# Fitting a minibinder to a DUF4258 domain-containing protein

A surface that mixes hydrocarbon, charged side chains and exposed backbone poses a chemical problem: a binder must cover the greasy parts while compensating any polar groups that it deprives of water. Such a site, built largely of helices and loops, lies on a DUF4258 domain-containing protein from unclassified Euryarchaeota.

Target sequence: MKIYTNLKLLREDVMKLIHSKRYEINWRHIRTHHPDIKEIEILNTLIYGIYGFDKKHKEEGYISKAKFPYRTGWVRVAFMVKKVNGQLVVVITAFEEEKT

Starting minibinder, 94 residues: MEEEFEKLSNEELLKKAREILENGFDIEKAFAAMRALVRKAEKNPAFSKELYDDYLSLEEKSVRAFKEGKISKEELRQYLLQAVNFFDFVLSRQ

Predicted starting complex, target first:
């Protein structure tokens, strides 16, 4: 598990990992709760969203938020950076759309 | 006009797409440039074909939202600029 205290460095690493295809999406969970969410929306949120710490997952969880013109609410992606077989991987654990 | 854009290099097309969005924002030209960017991304696909098909579907939703008055032309321009930045990310080489 890699822990970040600087969200700018976190974004830089996440972008490198996405570019290298080192990310996992928990589609089973996401499709059950939000079947209309597309992979490209998750990736755009991780690349260009507003990063924050995930209070529910204290030291190891993060969030990124984005607004898309075809959605009424903000999109929030929850993720972490784990070490898997000696390599870092972005693990996307949850997706939510905030109602307004 | 999409065929004309496809003849440009990746760097030239990305620059052209930004110019279109910054100078008068001709929606038809912008859409053609974005479709050309998708075709370039599909040649050496970093991601699945489904991801690029989903982009096109979401772009159509954004254009429809603009035509129905739900978003401004400036909001559409910013979304398309974000899309150009995404394809810049996809097409870049290390």
């Amino acid at each position: 598990m890699k822990i970040y205290t600087n969200l700018k460095l976190l974004r830089e690493d996440v972008m490198k990992l996405i570019h290298s295809k080192r990310y996992e999406i928990n589609w089973r969970h996401i499709r059950t709760h939000h079947p209309d969410i597309k992979e490209i929306e998750i990736l755009n949120t991780l690349i260009y969203g507003i990063y924050g710490f995930d209070k529910k997952h204290k030291e190891e969880g993060y969030i990124s938020k984005a607004k898309f013109p075809y959605r009424t609410g903000w999109v929030r992606v929850a993720f972490m950076v784990k070490k898997v077989n000696g390599q870092l991987v972005v693990v996307i654990t949850a997706f939510e759309e905030e109602k307004t | 006009m999409e065929e004309e854009f496809e003849k440009l290099s990746n760097e030239e097309l990305l620059k052209k797409a930004r110019e279109i969005l910054e100078n008068g924002f001709d929606i038809e030209k912008a859409f053609a440039a974005m479709r050309a960017l998708v075709r370039k991304a599909e040649k050496n696909p970093a991601f699945s074909k489904e991801l690029y098909d989903d982009y096109l579907s979401l772009e159509e939703k954004s254009v429809r939202a603009f035509k129905e008055g739900k978003i401004s032309k400036e909001e559409l321009r910013q979304y398309l600029l974000q899309a150009v930045n995404f394809f810049d990310f996809v097409l870049s080489r290390q």

All structures and effects on binding described here came from computation rather than experiment.

The binder approached mainly through helices 4 and 5 and the loop preceding helix 4. Each design below was made by mutating the current lead, the best binder up to that point, and was compared with it.

## The hydrophobic patch and its borders

The first mutation was F86Q, in helix 5, where the binder's Phe86 lay against target Ile40, Asn44 and Ile47. The design was predicted to bind far worse. No reliable complex emerged, so new contacts could not be assigned. A polar amide was probably a poor substitute for a ring covering isoleucine side chains.

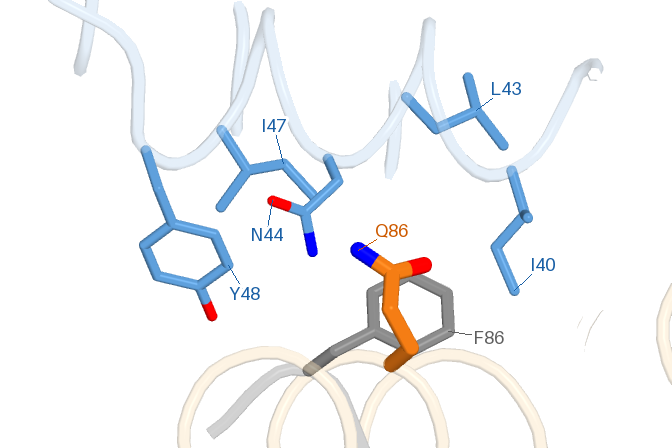
F86Q near target Ile40, Leu43, Asn44, Ile47 and Tyr48, with the old side chain in gray, the new one in orange and target residues in blue. These views use one predicted model apiece and draw its polar contacts as dashes; a bond that most other predictions lack is treated as absent in the text.

In the binder's loop, Ala46 only grazed target Lys21. Enlarging it with A46L was expected to enhance affinity, and this design became the current lead. Leu46 rested on target His19, and the neighboring contacts shifted. Binder Leu51 reached target Leu43, and binder Asp54 formed hydrogen bonds to the backbone of target Glu39 and Ile40, while binder Phe47 and Tyr55 lost packing. The benefit may have come from this reseating as well as from the leucine itself.

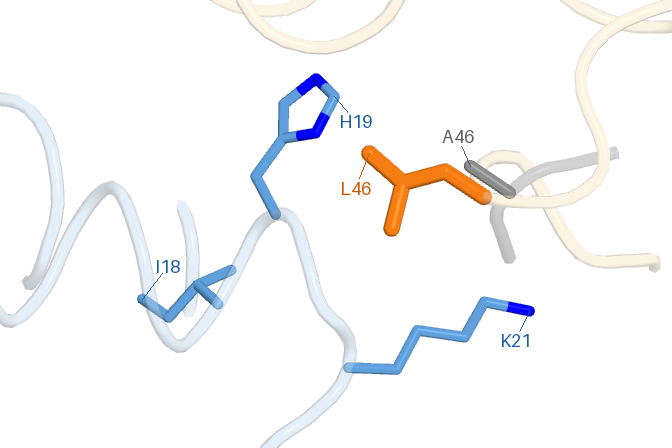
A46L beside target Ile18, His19 and Lys21.

L51Q altered a helix 4 leucine that packed against target Glu39, Ile40 and Leu43. It was predicted to impair binding severely. Gln51 hydrogen-bonded to Glu39 but gave up the packing, and binder Asp54 exchanged its bonds to the target backbone for a salt bridge with target Lys38. The new polar contacts apparently could not repay those losses.

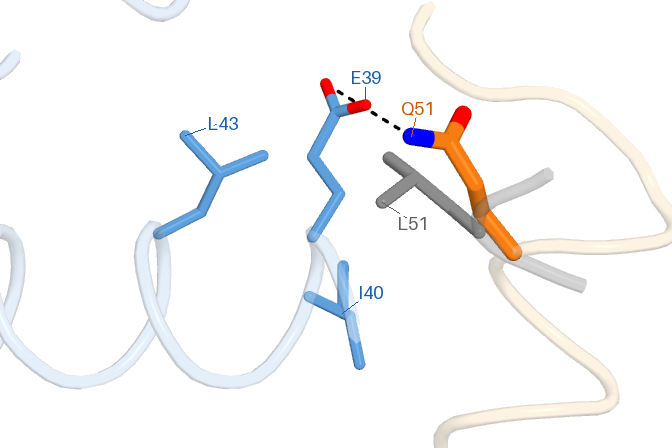
L51Q with target Glu39, Ile40 and Leu43.

Farther along helix 4, Leu58 sat among target Lys38, Glu41 and Tyr70. The L58F design underperformed badly in silico and yielded no trustworthy model of the complex. Since both side chains are hydrophobic, shape was the likelier problem: a broad, rigid ring may not have fitted where leucine did.

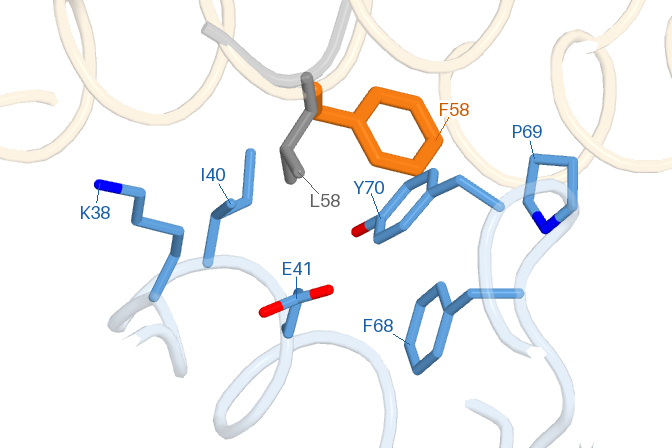
L58F among target Lys38, Ile40, Glu41, Phe68, Pro69 and Tyr70.

L46S replaced the loop leucine that lay on target His19. This mutation was expected to reduce affinity. Ser46 made a backbone hydrogen bond with target Lys21, but the His19 contact disappeared, along with the Leu51 and Asp54 contacts that had accompanied leucine. This supported the idea that Leu46 helped to seat helix 4.

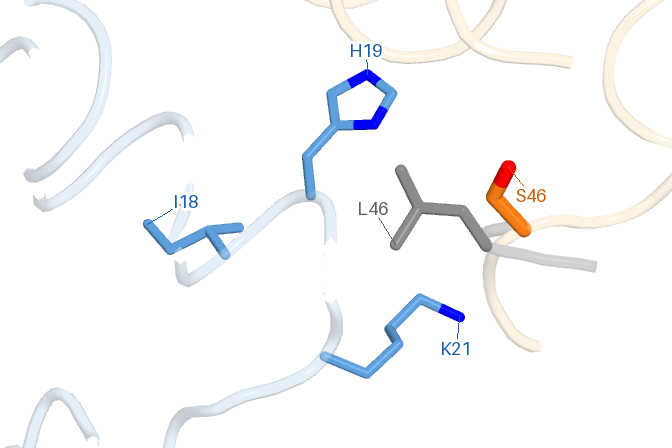
L46S near target Ile18, His19 and Lys21.

L46R put a long, charged side chain in place of the same leucine on target His19. Binding was predicted to be much worse. Arg46 both packed on His19 and hydrogen-bonded to it, although binder Phe86 lost contact with target Ile47. These changes did not readily explain so large a penalty, but a positive charge near target Lys21 may have contributed. Leu46 was retained.

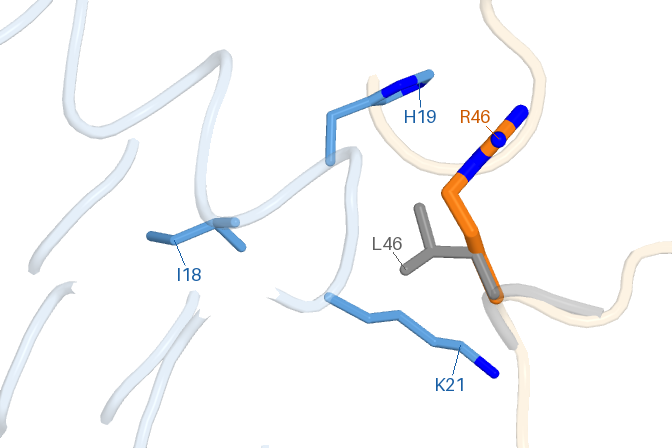
L46R alongside target Ile18, His19 and Lys21.

## The polar residues of helix 4

Binder Glu50 had no persistent contact with the target. With its charge reversed by E50K, the design outperformed the current lead in silico and took its place. Lys50 packed against target Trp27 and Glu39. Lysine's hydrocarbon stem can lie along an aromatic ring, and its positive tip probably suited the vicinity of Glu39 better than another acid, although no salt bridge was seen in this model.

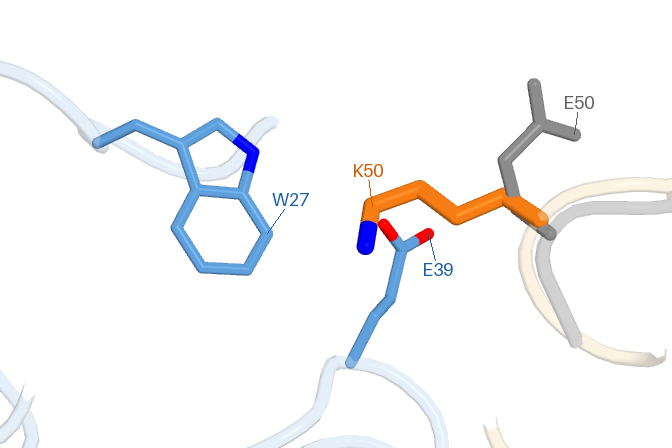
E50K next to target Trp27 and Glu39.

D54L changed the binder aspartate that touched target Lys38 and Ile40 and hydrogen-bonded to the backbone of Glu39 and Ile40. It was predicted to be very harmful, and the binder found no dependable position on the target. Leucine cannot accept hydrogen bonds through its side chain, so it would probably have covered those backbone groups without satisfying them.

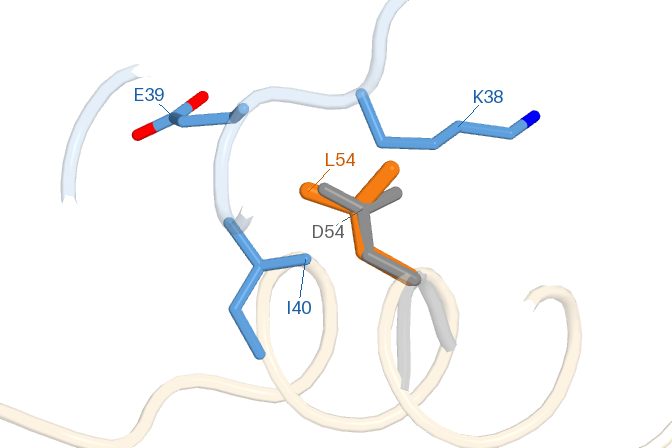
D54L laid onto the earlier design's pose, with target Lys38, Glu39 and Ile40.

One turn away, binder Ser57 brushed target Lys38. S57E left predicted affinity essentially unchanged and was not kept. Glu57 did pack against Lys38 and form a salt bridge with it. Exposed ion pairs often gain little, because both partners sacrifice hydration and freedom of motion, and that may have applied here.

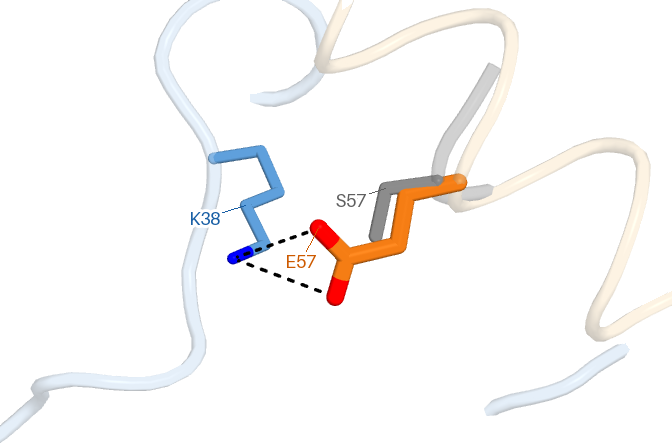
S57E facing target Lys38.

K61Q removed the charge of binder Lys61, which in the current lead formed a salt bridge with target Asp36 but also lay near the like-charged target Arg71. The mutation was predicted to be harmless, though of no benefit, and lysine stayed. Gln61 made only glancing contact with target Tyr70. The lost attraction and the relieved repulsion may have roughly cancelled.

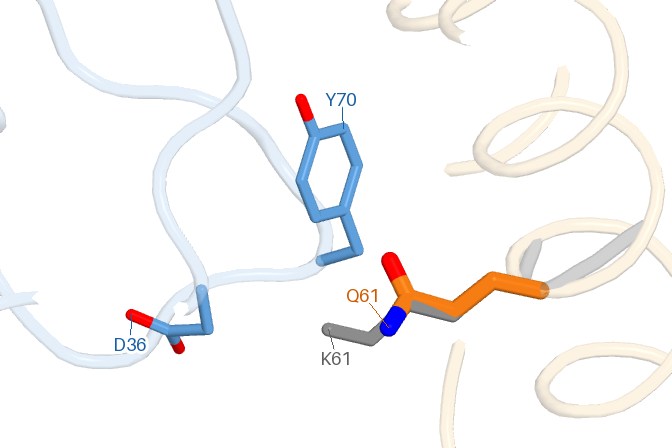
K61Q with target Asp36 and Tyr70.

## Helices 4 and 5 around the target's Ile40 and Tyr70

L58W+E75I+Q82Y changed both helices. Binder Leu58 had packed on target Lys38, Glu41 and Tyr70, Glu75 had skimmed target Pro69, and Gln82 had hydrogen-bonded to the backbone of target Lys67. The combination was expected to reduce affinity greatly. Trp58 contacted Ile40, Phe68 and Tyr70, hydrogen-bonding to the last, and Ile75 packed on Pro69. Tyr82 lacked the backbone bond, however, and binder Lys50 came close to the positive charge of target Arg31. No single mutation could be blamed, although a large ring at position 58 recalled L58F.

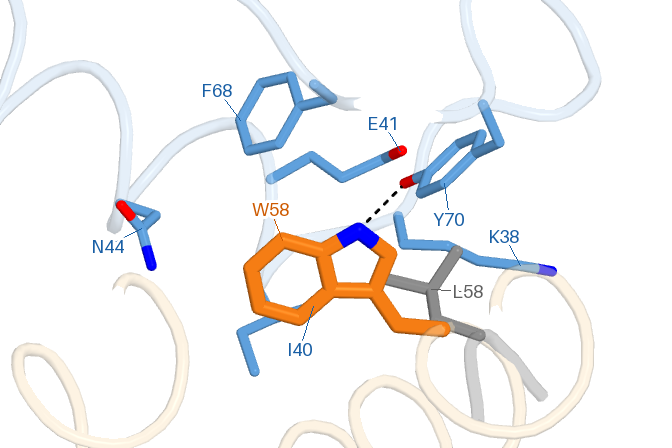
L58W, from the triple mutant, amid target Lys38, Ile40, Glu41, Asn44, Phe68 and Tyr70.

Q82D then changed only the helix 5 glutamine that bonded to the backbone of target Lys67. This design was predicted to bind worse. Asp82 scarcely reached target Asn44 and Pro69, and the bond to Lys67 was gone, though binder Pro45 gained a backbone hydrogen bond with target Lys21. Glutamine's reach and its ability to donate a hydrogen bond probably mattered, since aspartate is shorter and normally only accepts them.

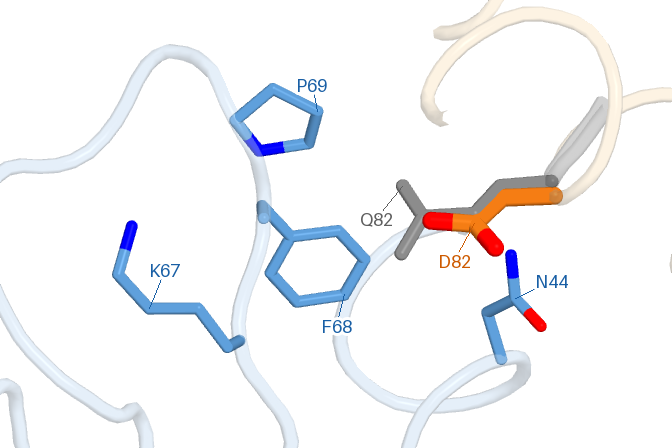
Q82D near target Asn44, Lys67, Phe68 and Pro69.

Y55E replaced a helix 4 tyrosine that by now touched target Ile40 only lightly. The design underperformed in silico. Glu55 packed on Ile40 and hydrogen-bonded to target Asn44, and binder Phe47 gained packing. However, binder Leu51 left target Leu43, and Asp54 lost its bonds to the target backbone. As with L46S, a local gain seemed to come at the expense of the seating of helix 4.

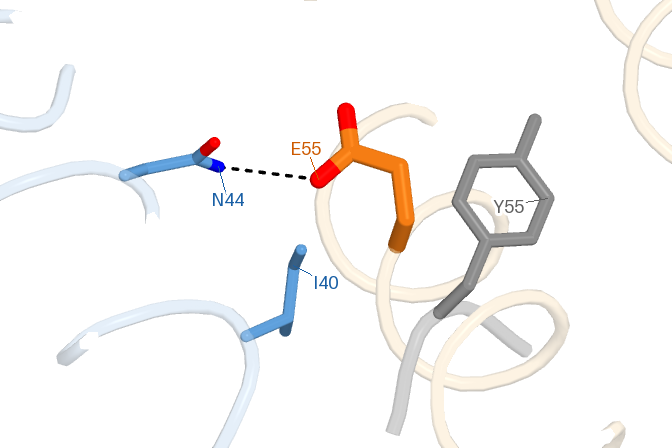
Y55E beside target Ile40 and Asn44.

In A65L+E74D+Y79F, the binder's Ala65 and Glu74 had made no lasting target contact, whereas its Tyr79 had packed on target Tyr70. Together the mutations were predicted to improve binding, and all three passed into the current lead. Leu65 now joined Phe79 against Tyr70, Asp74 remained out of contact, and binder Phe86 gained target Leu43. Fuller nonpolar coverage of Tyr70 was a plausible cause, but the individual contributions were not separated.

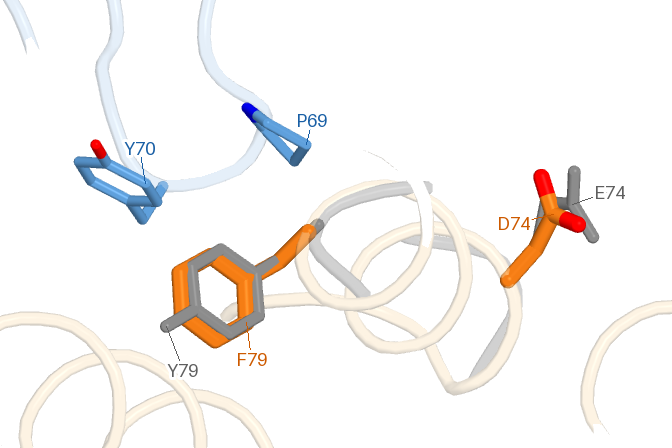
Y79F and E74D, from the triple mutant, with target Pro69 and Tyr70.

D54N substituted an amide for the binder carboxylate that bonded to the backbone of target Glu39 and Ile40. The design was predicted to bind about equally well, so Asp54 remained. Asn54 preserved the hydrogen bonds and packing, while binder Lys50 traded its contact with target Trp27 for a salt bridge to Glu39. Taken with D54L, this suggested that the position needed hydrogen bonding more than negative charge.

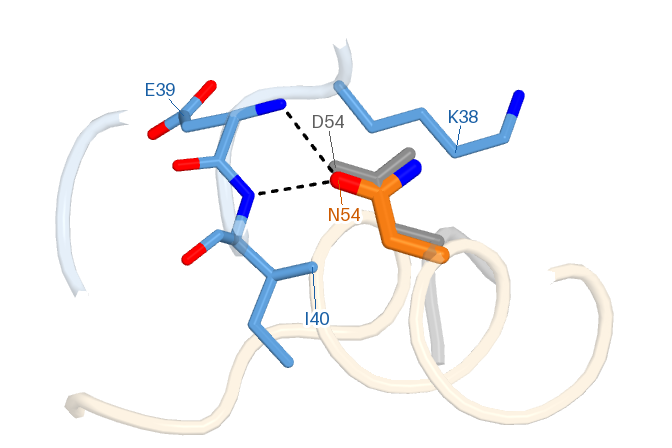
D54N against target Lys38, Glu39 and Ile40.

L58H+F79L+Q82E altered binder Leu58, lying on target Lys38, Glu41 and Tyr70; Phe79, also on Tyr70; and Gln82, which packed on target Phe68 and bonded to the Lys67 backbone. This design was predicted to bind far worse and was discarded. Without a credible complex, the damage could not be apportioned, though it agreed with the earlier results for rings at position 58 and an acid at position 82.

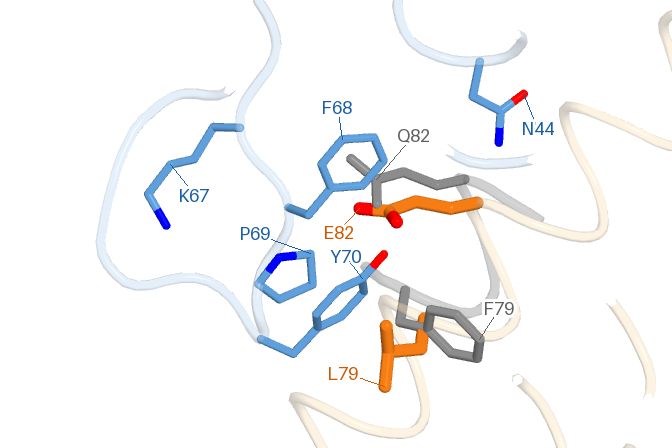
Q82E and F79L, from the triple mutant, near target Asn44, Lys67, Phe68, Pro69 and Tyr70.

## The interface as a whole

The best design carried A46L, E50K, A65L, E74D and Y79F. Its complex was modelled with confidence, and it was predicted to bind far better than the starting binder.

Final sequence: MEEEFEKLSNEELLKKAREILENGFDIEKAFAAMRALVRKAEKNPLFSKKLYDDYLSLEEKSVRLFKEGKISKDELRQFLLQAVNFFDFVLSRQ

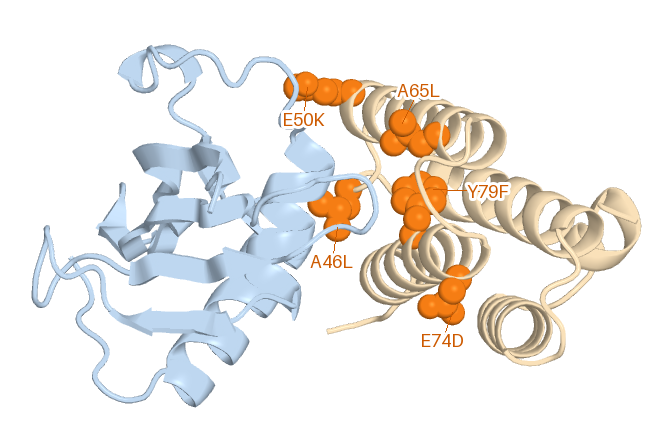
The whole final complex, with the target in pale blue, the binder in pale orange and side chains that differ from the start as orange spheres.

The predictions favored nonpolar coverage of the target's Ile40, Leu43 and Ile47, supplied by binder Leu51 and Phe86. They preferred leucine at binder position 46, against target His19, and lysine over glutamate at position 50, beside target Trp27 and Glu39. Target Tyr70 was flanked by binder Leu58, Leu65 and Phe79, the last two supported only as part of a combination. Binder Phe89 lay on target Met15, Ile18, His19 and Ile47, and binder Asn85 on target Tyr48, but neither was varied.

Polar side chains were favored where they met the target's backbone: aspartate or asparagine at binder position 54, and glutamine at position 82. Salt bridges from positions 57 and 61 made little predicted difference. The models argued against polar replacements at positions 46, 51 and 86, rings at 58, leucine at 54 and acids at 55 and 82. A new hydrogen bond was generally not worth the loss of existing packing or of the bonds to the target's backbone.